A tryptophan on one of the target's strands marks the site considered here, together with a nearby isoleucine and valine and a glycine-rich loop. The target is an actinomycete protein of peptidase inhibitor family I36, possibly a single domain of it, and the binder is a nanobody. No experimental data stand behind the structures or the binding outcomes; both are predictions.

Target sequence: MASLAIPACASGWLCLWEDANGGGRRLIFQSEGWQSLVPYGFERKTSSWRNNQPCSDAAILGDGAGGVLNLGDCAYGASMGSWDNRAVDVGA

Starting nanobody: QVQLVESGGGLVQAGGSLRLSCAASGFTSDNVMFWWYRQAPGKEREWVAAIYILYNKIWYADSVKGRFTISRDNAKNTVYLQMNSLKPEDTAVYYCNVNIFDSSGLSTPYWGQGTQVTVSA

This is the structural model for those sequences.
């Protein structure tokens, strides 16, 4: 994988991207609730992420079938492996 | 080896209360997330409440917010769902789910057998 700059994601926000490496459309979240991605047309679209919320605030993605992914705090995922294009819900 | 055993379901009149329990075994990590889901006949399974044990972080579905409370026993792998002000539309099989996170944030979901809650008018 080529060395890439960490994509911009404002402090206090969770950022989800449609493509790997922070590419394509971006959604941002700072809400404390559990939210569906469907109203944004983003269900099963997420391929990269950056959690720039305060450290100690985990961000969780859900697949709608009881599976979840812990994105970790203060972290960036350039790709998502088995979770690529899978998430339908998010909890920031 | 992971096992979840739900209990506390039953028949109750509208406006009543029930307390569900989910006793978990087969793991020792607190980097885990418990969920309550429910499924009414002819409907898709839907989440109701969740707790992330390590961070003590809790979420509720809008349809139950203010009526249901998820909690845990500090000394045990047991989570609870206190259901107050029950309505006939809360009638469903309630399932406990646990996700145990590895160091990469990946998990495998585990499910209980479910417990029936029936709320009569």
């Amino acid at each position: 994988m080529a060395s890439l700059a960490i994509p911009a994601c404002a402090s206090g926000w969770l950022c989800l991207w449609e493509d790997a490496n922070g590419g394509g459309r971006r959604l941002i979240f700072q809400s404390e609730g559990w939210q569906s991605l469907v109203p944004y047309g983003f269900e099963r679209k997420t391929s990269s992420w950056r959690n720039n919320q305060p450290c100690s605030d985990a961000a969780i993605l859900g697949d709608g079938a009881g599976g979840v992914l812990n994105l970790g705090d203060c972290a960036y995922g350039a790709s998502m492996g088995s979770w690529d294009n899978r998430a339908v819900d998010v909890g920031a | 080896q992971v096992q979840l055993v739900e209990s506390g379901g039953g028949l109750v009149q509208a406006g009543g209360s029930l307390r569900l329990s989910c006793a978990a075994s087969g793991f020792t990590s607190d980097n885990v997330m418990f969920w309550w889901y429910r499924q009414a006949p002819g409907k898709e399974r839907e989440w109701v409440a969740a707790i992330y044990i390590l961070y003590n972080k809790i979420w509720y579905a809008d349809s139950v917010k203010g009526r249901f409370t998820i909690s845990r026993d500090n000394a045990k792998n047991t989570v609870y769902l206190q259901m107050n002000s029950l309505k006939p539309e809360d009638t469903a099989v309630y399932y406990c789910n646990v996700n145990i996170f590895d160091s990469s944030g990946l998990s495998t979901p585990y499910w209980g057998q479910g417990t029936q809650v029936t709320v009569s008018a």

Numbering runs sequentially along each chain, not by an antibody scheme, and residues belong to the binder unless assigned to the target. At the start, CDR1 lies against target W34, I60 and V68, CDR2 reaches from target E32 to N70, and CDR3 follows target G66 through N70. Each round alters the incumbent, the best design so far, and the variant replaces it only if predicted to bind better.

## Round 1: G105D and P109L

G105D with P109L is predicted to weaken binding. In CDR3, the aspartate keeps the glycine's backbone hydrogen bond with target N70 and adds further contact there. The leucine, however, touches only target G66, whereas proline also covers G67. L106 leaves target L69 and W111 leaves target G66, and these losses may outweigh a new salt bridge from K57 to target D57.

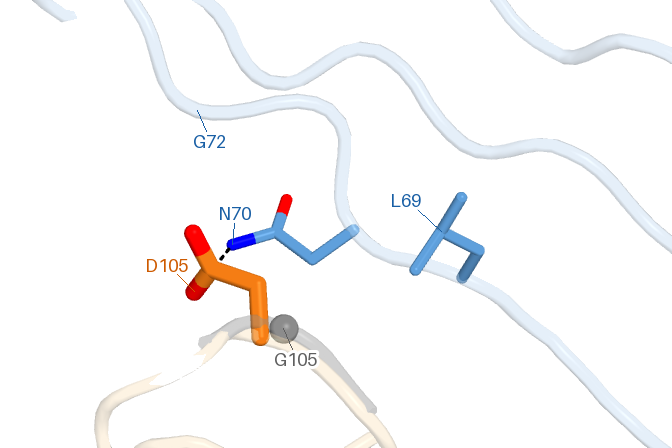
G105D beside target L69, N70 and G72, with the old side chain in gray, the new one in orange and target residues in blue. Here and below, any dashes link polar atoms that lie close in one sampled model; the text goes by what most predictions agree on, which may be fewer bonds.

## Round 2: G105I and S107I

The G105I/S107I variant is predicted to bind far less strongly, and the model cannot place it reliably. In the incumbent, G105 and S107 hydrogen-bond to the backbone of target N70 and V68, respectively. Isoleucine has no hydroxyl to replace the serine's, and its branched bulk may suit neither position.

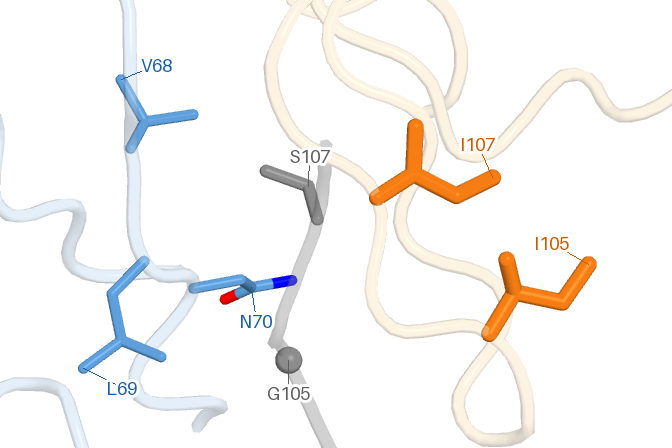
G105I and S107I, laid onto the incumbent's pose, with target V68, L69 and N70.

## Round 3: Y52D

Variant Y52D shows a large loss in predicted affinity and has no dependable binding pose. The CDR2 tyrosine rests against target I60 and N70 and hydrogen-bonds to the latter. Aspartate is probably too short to cover this surface, and it brings a charge close to the nonpolar isoleucine.

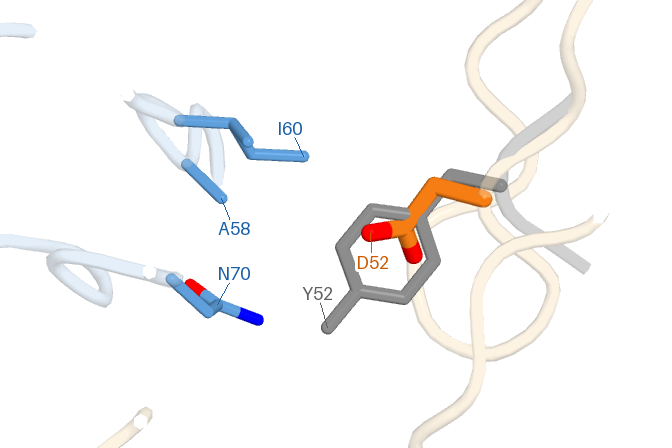
Y52D with target A58, I60 and N70.

## Round 4: N99G and S107N

When N99G and S107N are introduced, computed binding is greatly weakened and the pose becomes uncertain. N99 in CDR3 hydrogen-bonds to the backbone of target G66 and V68, with S107 also engaging V68. Glycine has no side chain to offer, and asparagine differs from serine in reach, so either could disrupt this polar seam.

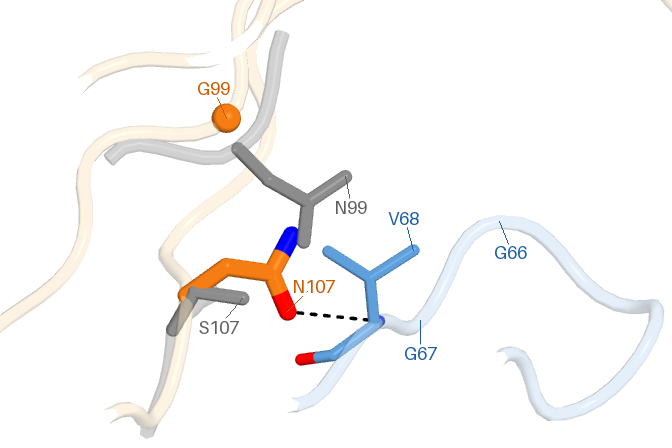
S107N and N99G with target G66, G67 and V68.

## Round 5: Y52R and S104L

After Y52R and S104L, the binder is expected to bind more loosely. Arginine retains the contact with target I60 and a hydrogen bond to N70, but loses the ring's packing against N70. S104 in CDR3 only grazes target L69 and N70, and leucine finds no lasting partner. L106 also leaves target L69, and gains at K57, F101 and S107 apparently fail to compensate.

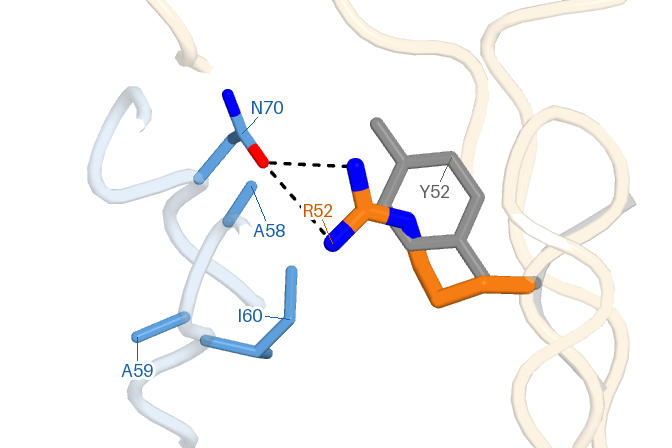
Y52R with target A58, A59, I60 and N70.

## Round 6: W35Q

W35Q is predicted to improve binding, and the variant becomes the incumbent. This CDR1 position gives up the tryptophan's contacts with target W34 and V68 for a hydrogen bond to the backbone of target G66. M33 takes over contact with both nonpolar residues, and framework Y37 also gains a hydrogen bond to target G66. The benefit plausibly comes from satisfying the exposed loop backbone while keeping the hydrophobic surface covered.

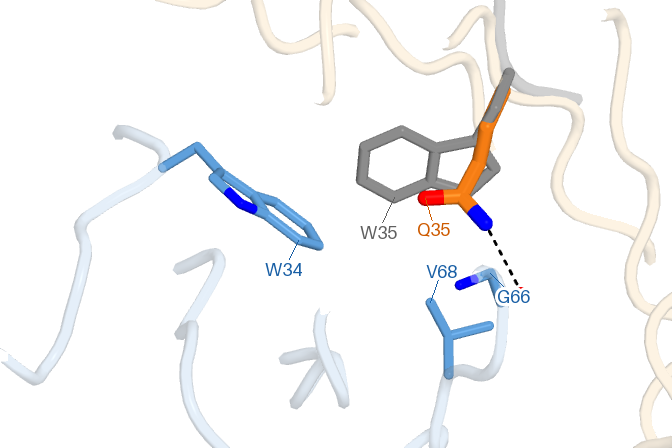
W35Q with target W34, G66 and V68.

## Round 7: M33F and Y52F

The M33F/Y52F variant is predicted to bind more strongly, and both changes are carried forward. F33 meets the same target residues as methionine, W34, I60 and V68, but with a flat, rigid ring. F52 sheds the hydrogen bond to target N70 while staying against I60 and N70 and adding A58. Y55 gains contact with target D73, although F101 and L106 lose target L69. Better nonpolar packing is a reasonable explanation, but the credit cannot be divided.

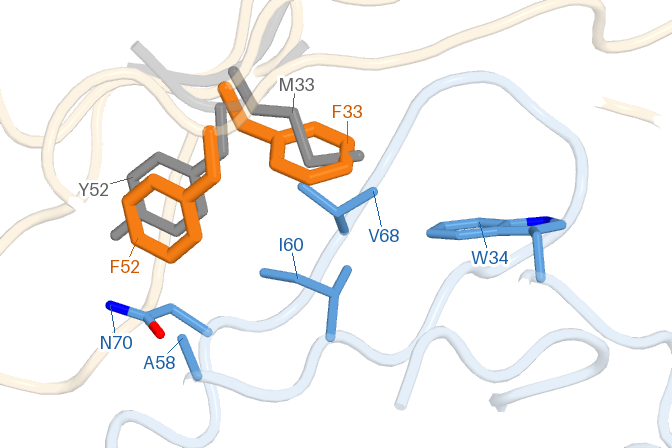
M33F and Y52F with target W34, A58, I60, V68 and N70.

## Round 8: Q35W and Y55K

Variant Q35W/Y55K shows a gain in predicted affinity and becomes the incumbent. The restored tryptophan lies against target W34, G66 and V68, and now also makes the backbone hydrogen bond to G66 that glutamine provided. In CDR2, Y55 rests on target S56, A58 and D73; lysine instead forms a salt bridge with D73 and a hydrogen bond to the backbone of target C55, which suits this acidic loop region.

F101 and L106 regain target L69 and N99 bonds to the target V68 backbone, while K57 loses its bonds to target A58 and A92. The predicted improvement belongs to the pair of changes, and suggests that the best residue at position 35 may depend on its surroundings.

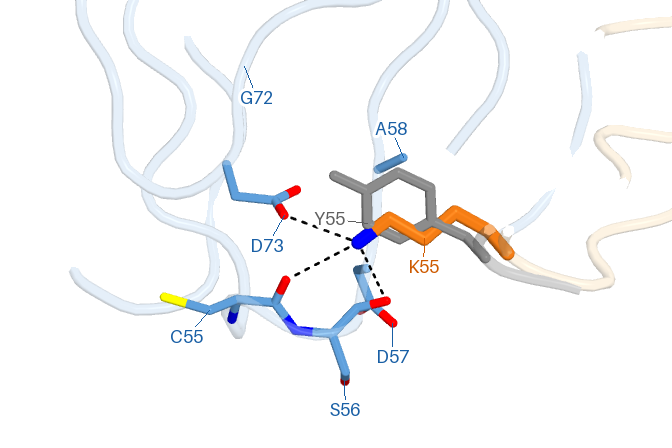
Y55K with target C55, S56, D57, A58, G72 and D73.

## Round 9: F33V and K55T

When F33V and K55T are introduced, predicted binding falls sharply and no reliable pose remains. Valine is probably too small to span target W34, I60 and V68 as phenylalanine does. Threonine, short and neutral, cannot reproduce the lysine's salt bridge with target D73.

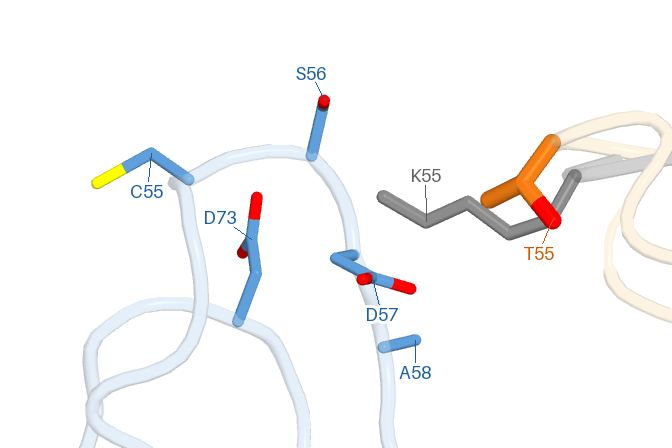
K55T with target C55, S56, D57, A58 and D73.

## Round 10: K55S and N99V

After K55S and N99V, the binder is expected to bind far more loosely, with its position unresolved. Serine lacks the charge and length that link K55 to target D73 and C55. Valine's side chain cannot hydrogen-bond to the backbone of target G66 and V68. Polar anchors in both CDR2 and CDR3 are therefore removed together.

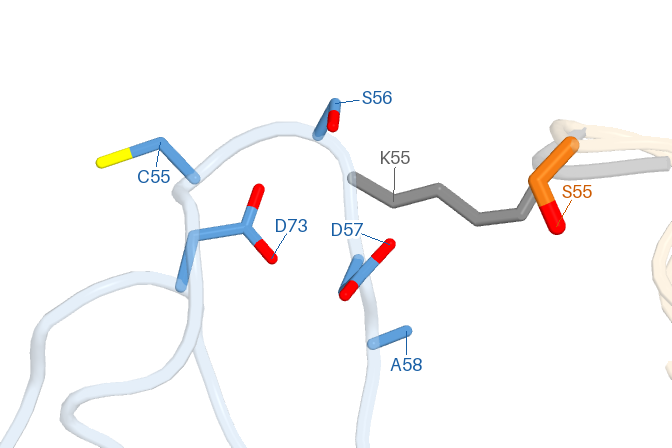
K55S, laid onto the incumbent's pose, with target C55, S56, D57, A58 and D73.

## Round 11: F101L

F101L is predicted to weaken binding greatly. The CDR3 phenylalanine spans target I60, V68, L69 and N70, whereas leucine touches only N70. W59 picks up target I60, but K55 and N97 lose their backbone hydrogen bonds and P109 leaves target G67. Hydrophobicity alone seems insufficient here; the breadth of the ring probably matters.

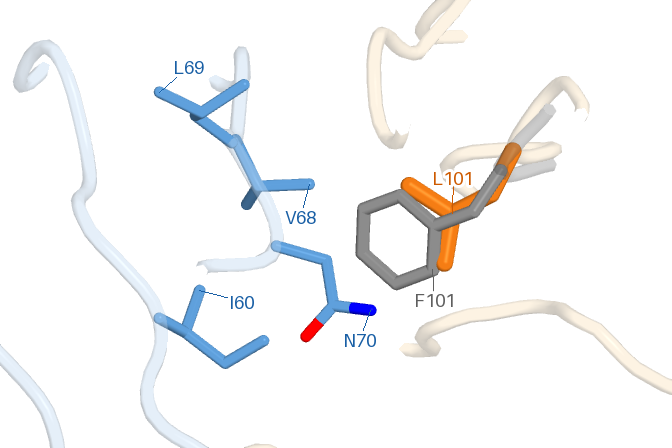
F101L with target I60, V68, L69 and N70.

## Round 12: F52Y and K55Y

The F52Y/K55Y variant is expected to bind less strongly. Y52 recovers its hydrogen bond to target N70 but loses A58. Y55 touches target A58 in place of the lysine's links to C55 and D73. K57 regains backbone bonds to target A58 and A92, yet these appear not to repay the lost salt bridge and packing.

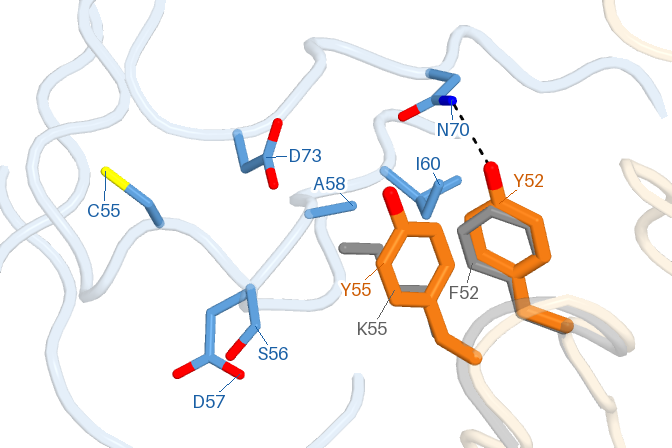
F52Y and K55Y with target C55, S56, D57, A58, I60, N70 and D73.

## Round 13: F33M and P109Q

Variant F33M/P109Q shows a loss in predicted affinity. Methionine keeps target W34 and I60 but misses V68, and glutamine, like leucine in round 1, keeps target G66 but misses G67. W35 and Y37 also lose their hydrogen bonds to target G66, suggesting a looser hold on the glycine-rich loop.

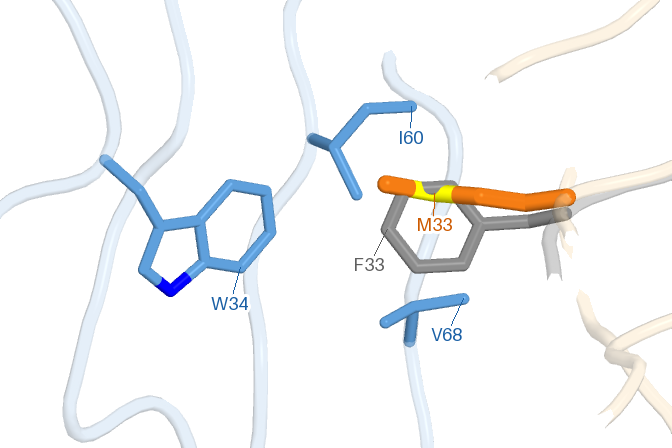
F33M with target W34, I60 and V68.

## Round 14: N97D and F101Y

When N97D and F101Y are introduced, computed binding is much weaker and the complex cannot be modelled with confidence. N97 in CDR3 hydrogen-bonds to the backbone of target G66, and aspartate replaces its amide with a charged group that cannot donate such a bond. Tyrosine preserves the ring at 101 but adds a hydroxyl near target I60 and V68. Either change could be responsible.

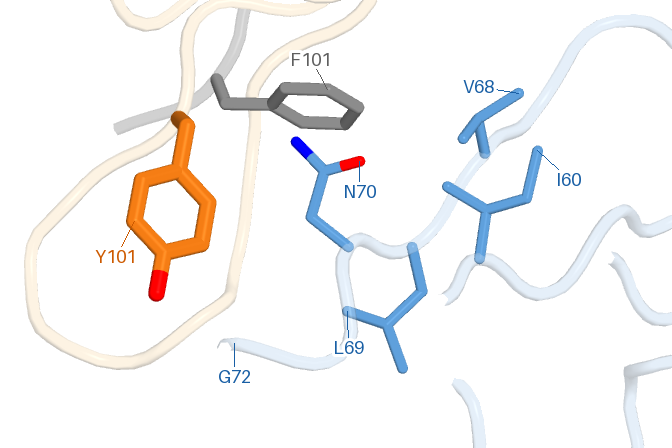
F101Y with target I60, V68, L69, N70 and G72.

## Round 15: F101Q and P109M

After F101Q and P109M, the binder is expected to bind far more loosely, and its placement is uncertain. Glutamine puts a flexible polar group where the ring covers target I60, V68, L69 and N70. Methionine removes the rigid proline beside target G66 and G67. Round 11 suggests that losing the ring could alone be enough.

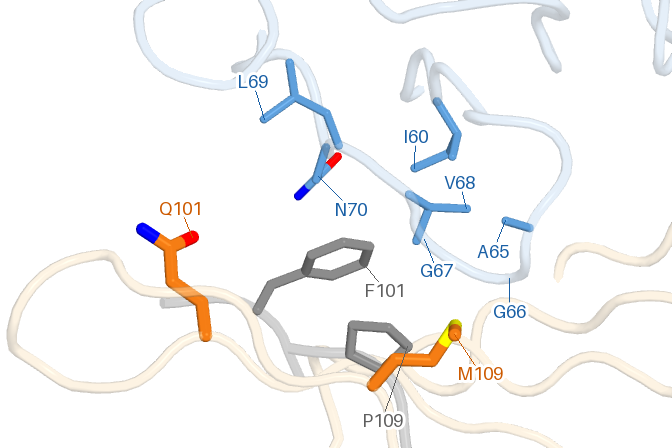
F101Q and P109M, laid onto the incumbent's pose, with target I60 and A65 through N70.

## Round 16: F33P

F33P is predicted to weaken binding severely, leaving no trustworthy pose. Proline lacks the reach of phenylalanine across target W34, I60 and V68. It also removes a backbone amide hydrogen and may distort CDR1, so the loss need not reflect packing alone.

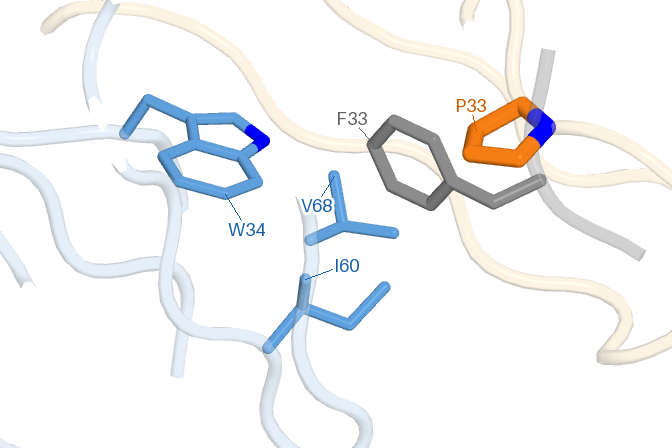
F33P with target W34, I60 and V68.

## Round 17: L54K and K55T

The L54K/K55T variant is predicted to bind less strongly. Position 54 in CDR2 has no persistent target contact as either leucine or lysine, and T55 loses the links to target C55 and D73, although K57 regains a bond to target A92. A positive charge moved along by one residue thus appears to be no substitute. The predicted loss is milder than in round 9, which shares K55T, suggesting that F33V contributes there.

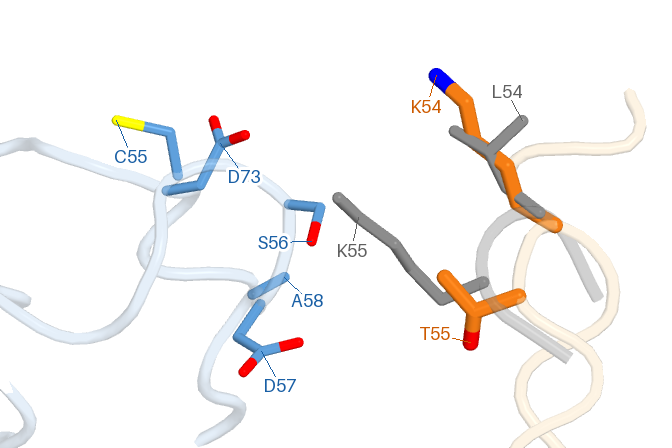
K55T and L54K with target C55, S56, D57, A58 and D73.

## Round 18: F101G

Variant F101G shows a large loss in predicted affinity, and the model settles on no clear pose. Glycine removes the whole side chain that covers target I60, V68, L69 and N70, and may make CDR3 more flexible. As with leucine, the result points to a need for the ring.

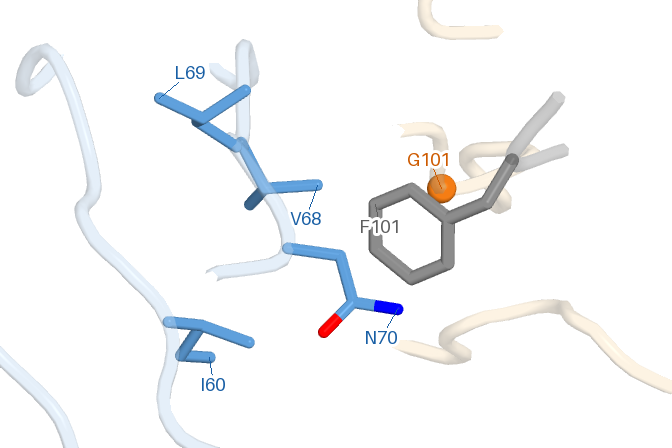
F101G with target I60, V68, L69 and N70.

## Round 19: F52K and S107I

When F52K and S107I are introduced, predicted binding is greatly weakened and the pose is again unreliable. Lysine replaces the ring against target A58, I60 and N70 with a charged, flexible chain, while isoleucine removes the hydroxyl facing the target V68 backbone. Arginine at 52 keeps a pose in round 5, and S107I also accompanies a large predicted loss in round 2, so the serine may matter, though it is never changed alone.

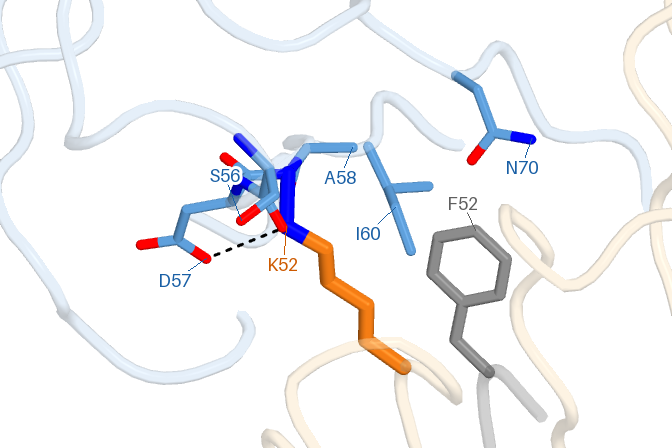
F52K with target S56, D57, A58, I60 and N70.

## The resulting design

The best design overall is that of round 8. It differs from the start by M33F, Y52F and Y55K, with W35 restored. It is predicted to bind far better than the starting nanobody, and its interface is modelled with confidence.

Final nanobody: QVQLVESGGGLVQAGGSLRLSCAASGFTSDNVFFWWYRQAPGKEREWVAAIFILKNKIWYADSVKGRFTISRDNAKNTVYLQMNSLKPEDTAVYYCNVNIFDSSGLSTPYWGQGTQVTVSA

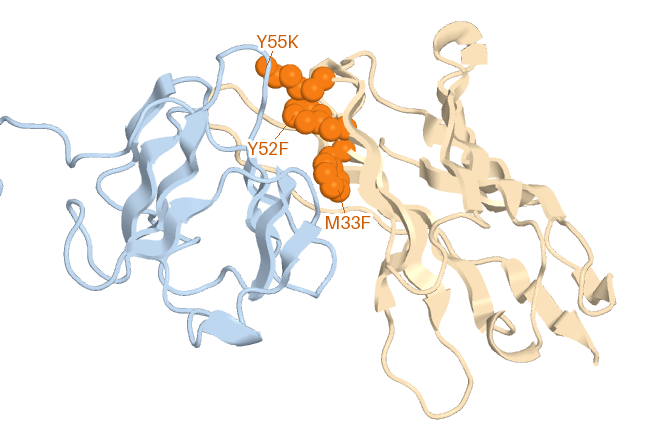
The whole final complex, with the target in pale blue, the binder in pale orange and side chains that differ from the start as orange spheres.

## What the target favors

The predictions favor broad aromatic side chains over target W34, I60 and V68 and the adjoining N70. Phenylalanines at 33, 52 and 101 provide this cover, supported by W35, W47 and W59. Single changes give the firmest evidence: leucine or glycine at 101, proline at 33 and aspartate at 52 each cause a large predicted loss.

Along target G66 through N70, the predictions favor hydrogen bonds to the backbone, supplied by W35, Y37, N97, N99, G105 and S107, with P109 lying against the glycines. At the acidic edge they favor long, positively charged side chains, with K55 meeting target D73 and K57 meeting target D57. Support for these preferences comes mostly from paired changes and modelled contacts, and is less certain for any one position.

The changes to avoid, on these predictions, are those that shrink the aromatic residues at 33, 52 or 101 or make them charged, remove the small polar side chains of CDR3, replace P109, or take the charge away from position 55.